# Fitting a helical minibinder to the acetolactate synthase small subunit

This site on the small subunit of bacterial acetolactate synthase posed a problem of mixed chemistry. Its helices presented aromatic and small nonpolar side chains alongside glutamates, arginines and a lysine, so a binder had to cover greasy surface while accommodating charges of both signs. All structures and binding outcomes here came from computation, not from experiment.

Target sequence: MNPDEFILAMLVNNEAGVLTRVSGLFARRVFNIDSLSVGVTDDPRISRITITARGDDYVKTQLVRQLEKLHDVKIVEVMPTTSTVMRELVLIKLNIAQKSRAGLMEAVAVFRAKVVDLTNDSVTLEITGERSKCNAFVEYLRPFGIAELCRTGLTAMSRGRKTLKMNAKPAQHT

Starting minibinder, 67 residues: GKLSEEEIEKAVEKEANQIEDRVVERFSKRDDISEEFKREFAAFVRGQKESLRRQLRRRYRRRNRRQ

Folding the sequences together gives this model.
């Protein structure tokens, strides 16, 4: 992970408009978001947002402060890469003739990817893991001819017993 | 014919090493990839020690059951 790259995780109210307000803060501050993922937690009233972006320590501190001021944001933390579990899912479609698939299928086995769709002239693969694993797999596949690729962006949580739930602020109404 | 468990392990190790070698070699021939990334890629492939071997064992054992 580059020195300027960082991961934010936050818990927010699961309400309409929250994602717009969070992402709008990044747009108004001219921050470049590399990835954003959103999903409801085990509490259906609460969603978790994971963002990867770039900035120095001053930028990180200001961004956290601004996010904490939003009514819908219950907690926000920078996730240090050395103490964080992070994962991404990537789907990759290749339009590839059957005779060229041997090297592809060897990589599928090595990387523990999955074939999720197969036709006479196309293969769709799924890979999950850390960004370095997923990126290495994608780069290996590039000469086979990637027709389409989509990825979720990172989701992340602290290693060990620490959770954002234990650090969350009391719910705020209005 | 059917393979013993010892014969399966030998075949698995040979095939796994061959697969890993081909994957690494194909990537190493790229001229658009830095030498550092090529080394990192090779280390990653070699670091998947048991995953590929487990998959191959299941395949060889499956073949035994069909015979």
């Amino acid at each position: 992970m580059n020195p300027d790259e960082f991961i934010l995780a936050m818990l927010v109210n699961n309400e309409a408009g929250v994602l717009t307000r969070v992402s709008g803060l990044f747009a108004r501050r001219v921050f470049n978001i590399d990835s954003l993922s959103v999903g409801v937690t085990d509490d259906p009233r609460i969603s978790r947002i994971t963002i990867t972006a770039r900035g120095d320590d001053y930028v990180k501190t200001q961004l956290v402060r601004q996010l904490e001021k939003l009514h819908d944001v219950k907690i926000v933390e920078v996730m240090p890469t050395t103490s964080t579990v992070m994962r991404e899912l990537v789907l990759i479609k290749l339009n590839i003739a059957q005779k060229s698939r041997a090297g592809l299928m060897e990589a599928v086995a090595v990387f523990r990817a999955k074939v999720v769709d197969l036709t006479n002239d196309s293969v769709t693969l799924e890979i999950t893991g850390e960004r370095s694993k997923c990126n290495a797999f994608v780069e290996y596949l590039r000469p086979f001819g990637i027709a389409e690729l989509c990825r979720t962006g990172l989701t992340a949580m602290s290693r060990g017993r620490k959770t954002l739930k234990m650090n969350a602020k009391p719910a705020q109404h209005t | 014919g059917k393979l013993s468990e010892e014969e399966i392990e030998k075949a698995v190790e040979k095939e796994a090493n061959q697969i890993e070698d081909r994957v690494v070699e194909r990537f190493s021939k790229r001229d658009d990839i830095s030498e550092e990334f090529k080394r990192e890629f090779a280390a990653f492939v070699r670091g998947q020690k048991e995953s590929l071997r487990r998959q191959l064992r299941r395949r060889y054992r499956r073949r035994n059951r069909r015979q």

The binder met the site with two helices and the loop between them. Each mutant was made from the best design so far, called the template, and compared with it.

## 1. I19Q, R22H and R26Q

In the binder's first helix, I19 and R22 lay against target E106, with R22 forming a salt bridge, while R26 rested on target Y140 and F144. Together, I19Q, R22H and R26Q were predicted to weaken binding greatly. The mutant could not be placed reliably. Lost nonpolar contact and charge pairing may both have contributed, but their effects were not separated.

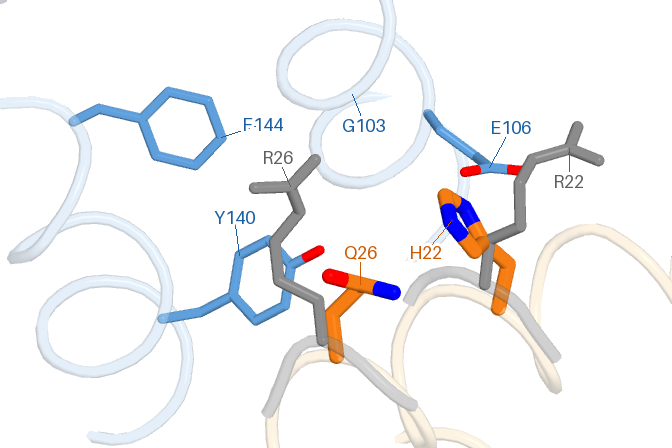
R26Q and R22H near target G103, E106, Y140 and F144, with old side chains gray, new ones orange and target residues blue. Dashes in these pictures mark polar contacts in a single prediction; the discussion ignores those that don't recur across predictions.

## 2. K14V, K29A and R63A

Binder K14 and K29, in the first helix, and R63, in the second, had no persistent target contacts. Replacing them with valine, alanine and alanine was computed to be favorable, and this mutant became the template. The new residues also stayed off the interface, so contacts did not explain the gain. Reduced positive charge was one possible cause.

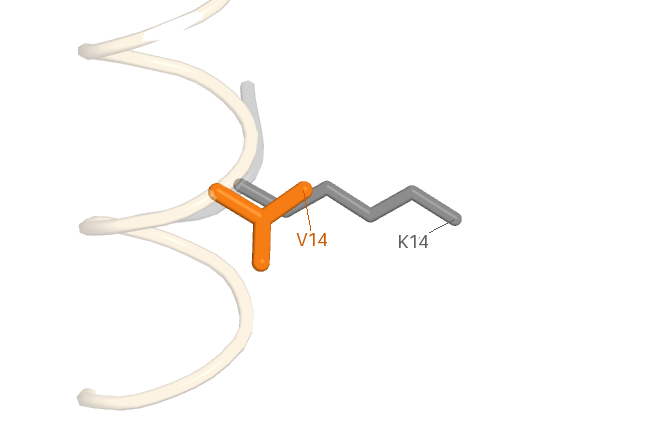
K14V, with no target residue near enough to draw.

## 3. F41L, Q48Y and S51W

These substitutions fell in the second helix, where F41 nestled against target F111, A136 and Y140, Q48 grazed target V110, and S51 hydrogen-bonded to target R112. The combination was predicted to be strongly deleterious, and no dependable binding mode emerged. Leucine may have underfilled the phenylalanine's space, or the added rings may have crowded the interface.

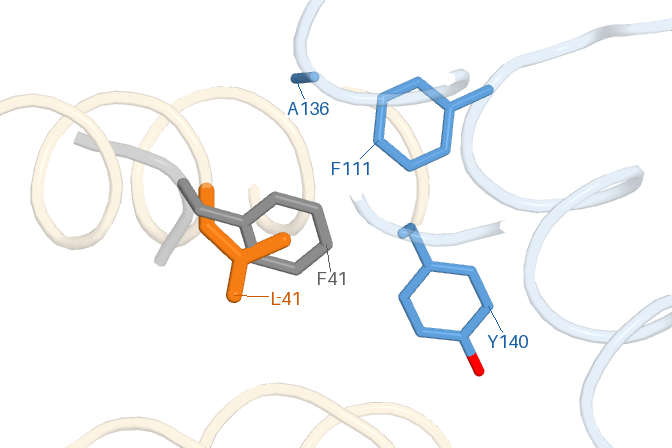
F41L, superimposed on the earlier design's pose, with target F111, A136 and Y140.

## 4. R30S

The binder's loop residue R30 formed a salt bridge with target E139, hydrogen-bonded to its backbone and leaned on target P143. Serine here was computed to be unfavorable. It kept no lasting contact, presumably because it was too short to reach across.

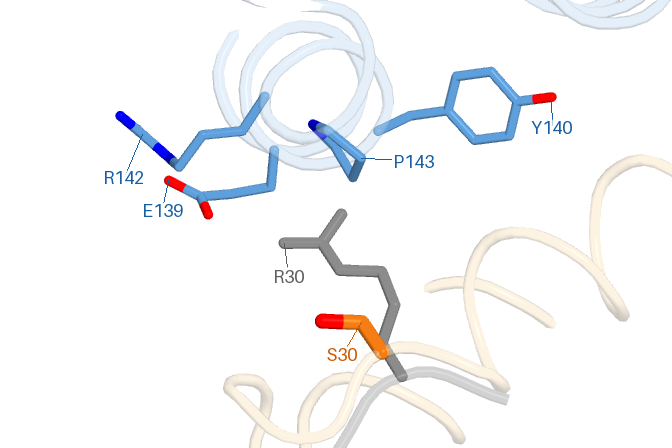
R30S with target E139, Y140, R142 and P143.

## 5. R22L, F27Y and F37V

In the first helix, R22 paired with target E106 and F27 covered target E139 and Y140. In the second, F37 touched target A136 and E139. The three substitutions were predicted to weaken binding.

L22 still touched E106, without the salt bridge, and Y27 kept its predecessor's partners, but V37 lost contact. Elsewhere, binder V23 and Q48 gained packing against target A107 and V110, respectively, while binder R26 lost a hydrogen bond to Y140. Removing the ring at position 37 was a plausible cause, though it was not tested alone.

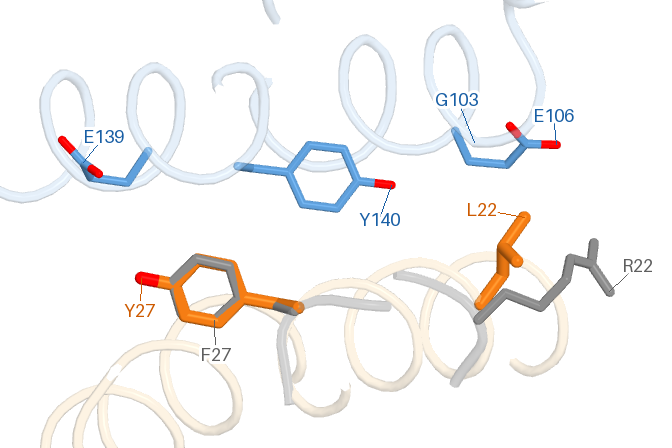
F27Y and R22L with target G103, E106, E139 and Y140.

## 6. R30K and F37L

Binder R30 and F37 converged on target E139, and also touched target P143 and A136, respectively. Although R30K preserved charge and F37L preserved hydrophobicity, the pair was computed to be highly unfavorable. The mutant's position on the target was uncertain. Shape may have mattered, since lysine lacks arginine's flat array of hydrogen-bond donors and leucine lacks a broad aromatic face.

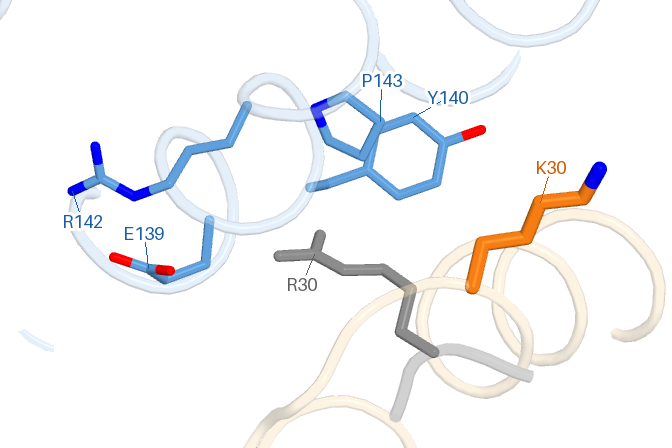
R30K beside target E139, Y140, R142 and P143.

## 7. R30I

R30I put a branched hydrocarbon in place of the loop arginine that engaged target E139 and P143. The substitution was predicted to weaken binding sharply. Isoleucine still touched P143 but offered E139 neither a charge nor a side-chain hydrogen bond, suggesting that packing alone was insufficient here.

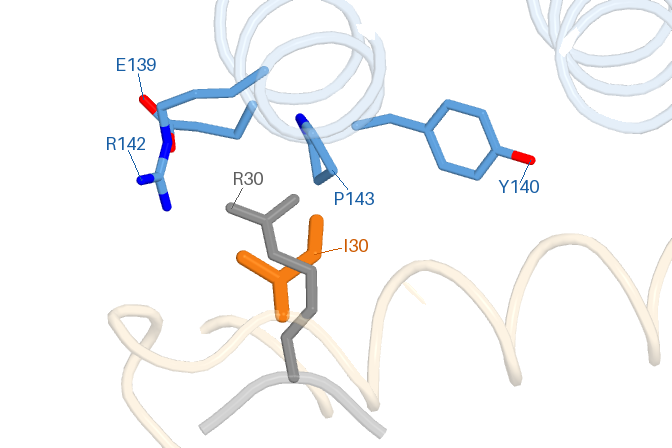
R30I with target E139, Y140, R142 and P143.

## 8. I19Y, F41M and L52K

Across the two binder helices, I19 touched target E106, F41 met target F111, A136 and Y140, and L52 rested on target A109. This set of substitutions was computed to be very unfavorable, leaving no trustworthy model of the complex. Flexible methionine may have been a poor substitute for a rigid ring, though bulk at 19 or charge at 52 could also have been responsible.

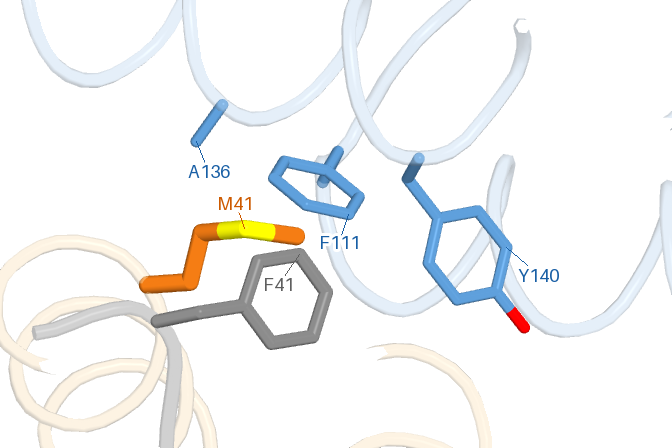
F41M with target F111, A136 and Y140.

## 9. F44Y and R66Q

In the second helix, F44 lay against target F111 and K133, whereas R66 had no regular partner. F44Y with R66Q was predicted to be beneficial, and both were carried into the new template. Y44 retained the same neighbors and Q66 remained off the interface. A hydroxyl might suit a ring next to lysine, or lower positive charge might have helped, but no new contact accounted for the gain.

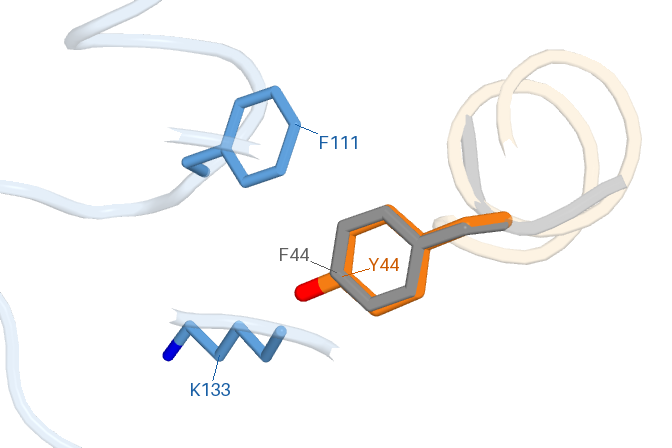
F44Y with target F111 and K133.

## 10. I19E and R54M

Binder I19 abutted target E106, while R54, in the second helix, sat near the like charge of target R112. Introducing glutamate and methionine was predicted to be severely deleterious. No reliable arrangement was found. Repulsion between E19 and E106 could have outweighed any relief from removing the arginine.

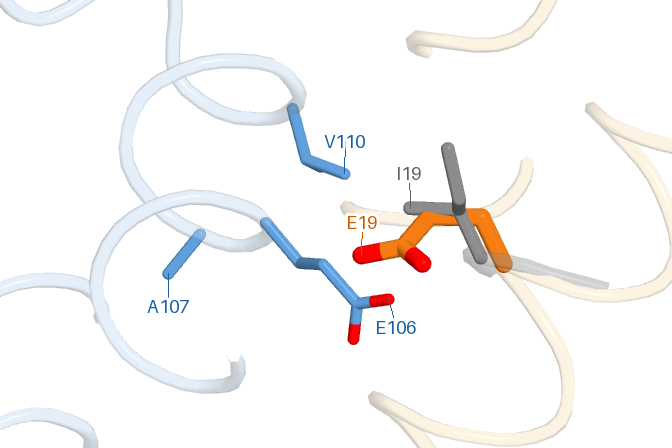
I19E, overlaid on the earlier design's pose, with target E106, A107 and V110.

## 11. Y44L

Y44L removed the binder ring that contacted target F111 and K133. The change was predicted to be neutral, and the template kept tyrosine. Leucine held on to K133 but lost F111, while binder Q48 gained contact with target V110. An aromatic residue therefore appeared dispensable at 44, perhaps because nearby packing compensated.

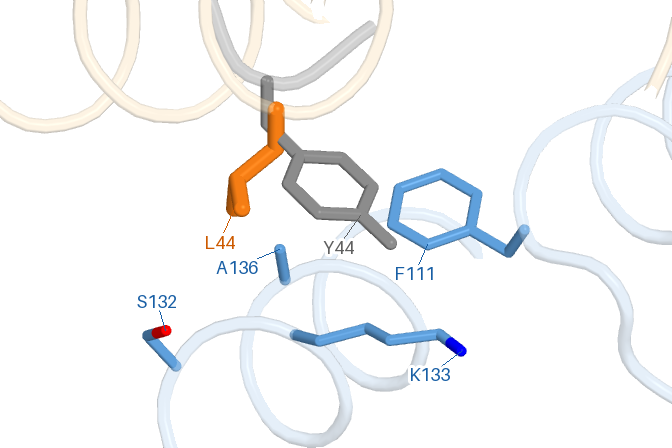
Y44L with target F111, S132, K133 and A136.

## 12. E13D

E13D shortened an acidic side chain in the first helix that had no sustained contact with the target. It was predicted to strengthen binding and was adopted into the template. D13 also stayed clear of the target, but binder Q48 settled against target V110. Any effect was presumably indirect, and that contact was an incomplete explanation, having also appeared in mutants that did not improve.

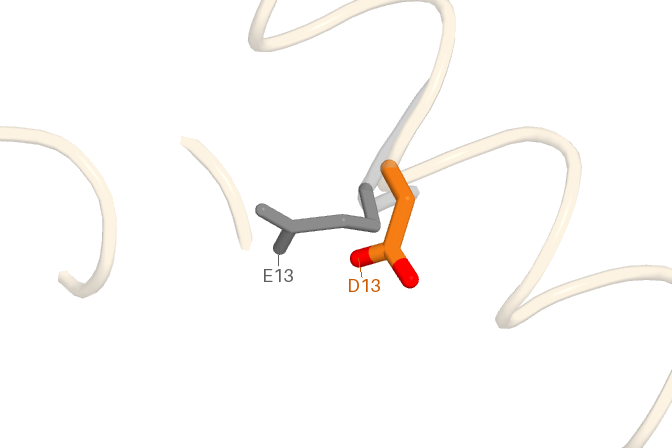
E13D, with no target residue close enough to show.

## 13. R22S

Binder R22 formed the first helix's salt bridge to target E106. Shortening it to serine was computed to make little difference, so the template was unchanged. S22 lost touch with the target. Binder V23 gained target A107, R26 exchanged its hydrogen bond to target Y140 for one to the backbone of target A102, and Q55 lost packing against target A109. The salt bridge seemed expendable, possibly because its neighbors adjusted.

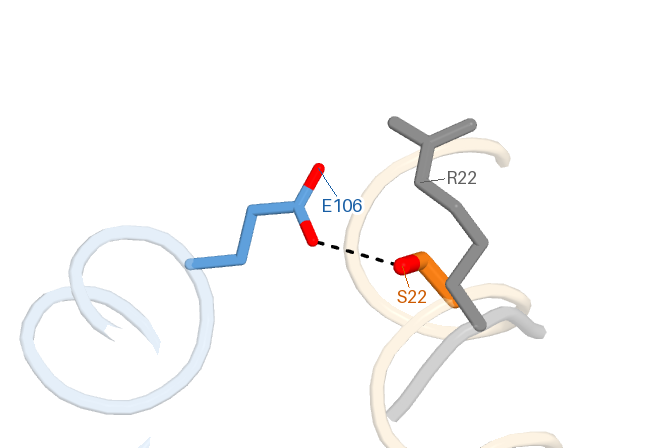
R22S with target E106.

## 14. R26W, F41Y and L52K

Binder R26 hydrogen-bonded to target Y140 and lay across it and F144. Binder F41 met target F111, A136 and Y140, while L52 only brushed target A109 and V110. A large loss of binding was predicted for this mutant, which had no well-defined docking position. A hydroxyl at 41 might have been costly to bury, but the tryptophan and lysine remained suspects too.

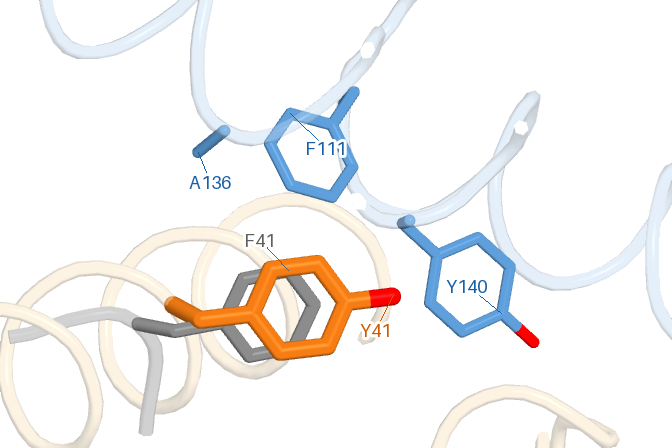
F41Y, placed on the earlier design's pose, with target F111, A136 and Y140.

## 15. V23A and S51D

V23, in the first helix, fitted against target E106 and Y140, and S51, in the second, skimmed target R112. V23A with S51D was computed to be strongly unfavorable, and the complex could not be modelled with confidence. Alanine may have left a gap beside Y140. Aspartate could in principle pair with R112, but it is also a poor helix former.

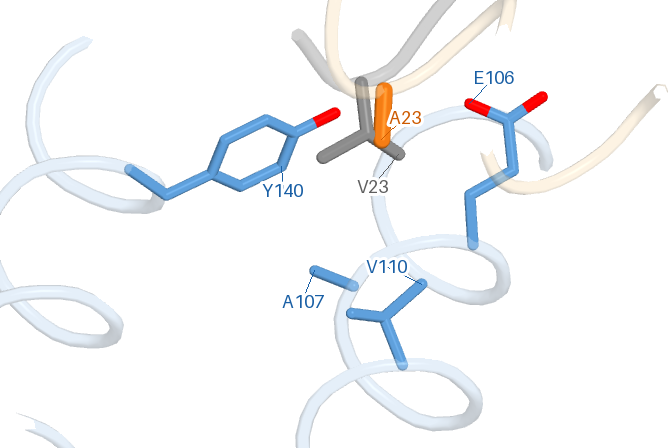
V23A with target E106, A107, V110 and Y140.

## 16. R30I

R30I recurred on the updated template, where the arginine still engaged target E139 and P143 but also lay near positively charged target R142. It was again predicted to be deleterious, though by a smaller margin than in mutant 7. Only the P143 contact survived. Relief of repulsion from R142 may have partly offset losing E139.

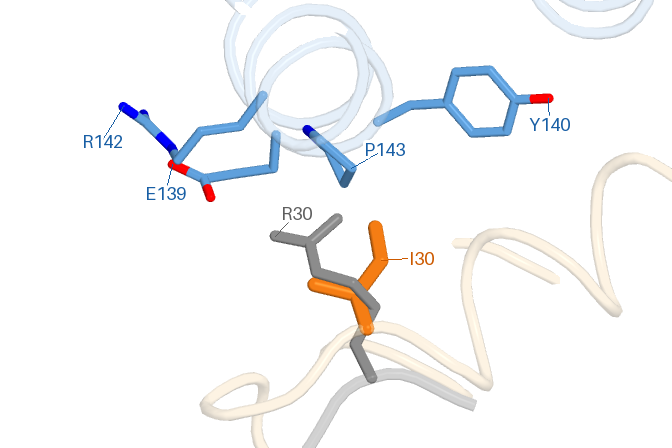
R30I alongside target E139, Y140, R142 and P143.

## 17. I19R, F37H and S51D

Binder I19 contacted target E106, F37 covered target A136 and E139, and S51 lightly touched target R112. Making all three more polar was predicted to weaken binding substantially, with no credible placement on the target. The potential charge pairs at 19 and 51 apparently could not make up for disturbed nonpolar packing, although no individual cause was isolated.

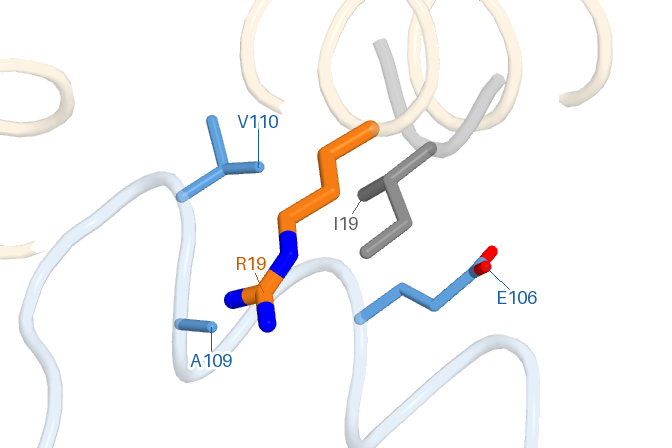
I19R with target E106, A109 and V110.

## What this target wants from a binder

The best design was mutant 12, carrying E13D, K14V, K29A, F44Y, R63A and R66Q. It was computed to be far more favorable than the start, with a confidently predicted interface.

Final sequence: GKLSEEEIEKAVDVEANQIEDRVVERFSARDDISEEFKREFAAYVRGQKESLRRQLRRRYRRANRQQ

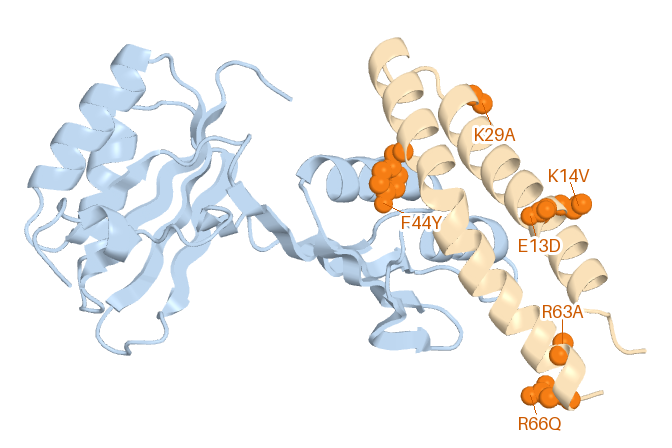
The final complex, with the target pale blue, the binder pale orange and side chains that differ from the start as orange spheres.

The predictions favored preserving the central interface while adjusting the surface around it. Of the retained substitutions, only F44Y touched the target, and four removed positive charges outside the interface, although charge was never isolated as the cause.

The clearest preference was for arginine at binder position 30, reaching both the side chain and backbone of target E139. Serine and isoleucine each fell short. The predictions also favored keeping phenylalanine at 41, against target F111, A136 and Y140, and at 37, against target A136 and E139. Along the first helix, they favored aliphatic I19 and V23 beside target E106, with R26 and F27 over target Y140. These preferences were less certain because they rested on combined substitutions.

There was more latitude at binder position 22, which accepted serine, and at 44, where leucine served about as well as tyrosine. The predictions argued against combinations that shrank the central nonpolar side chains or made them polar, and against assuming that a nearby opposite charge would repay lost packing.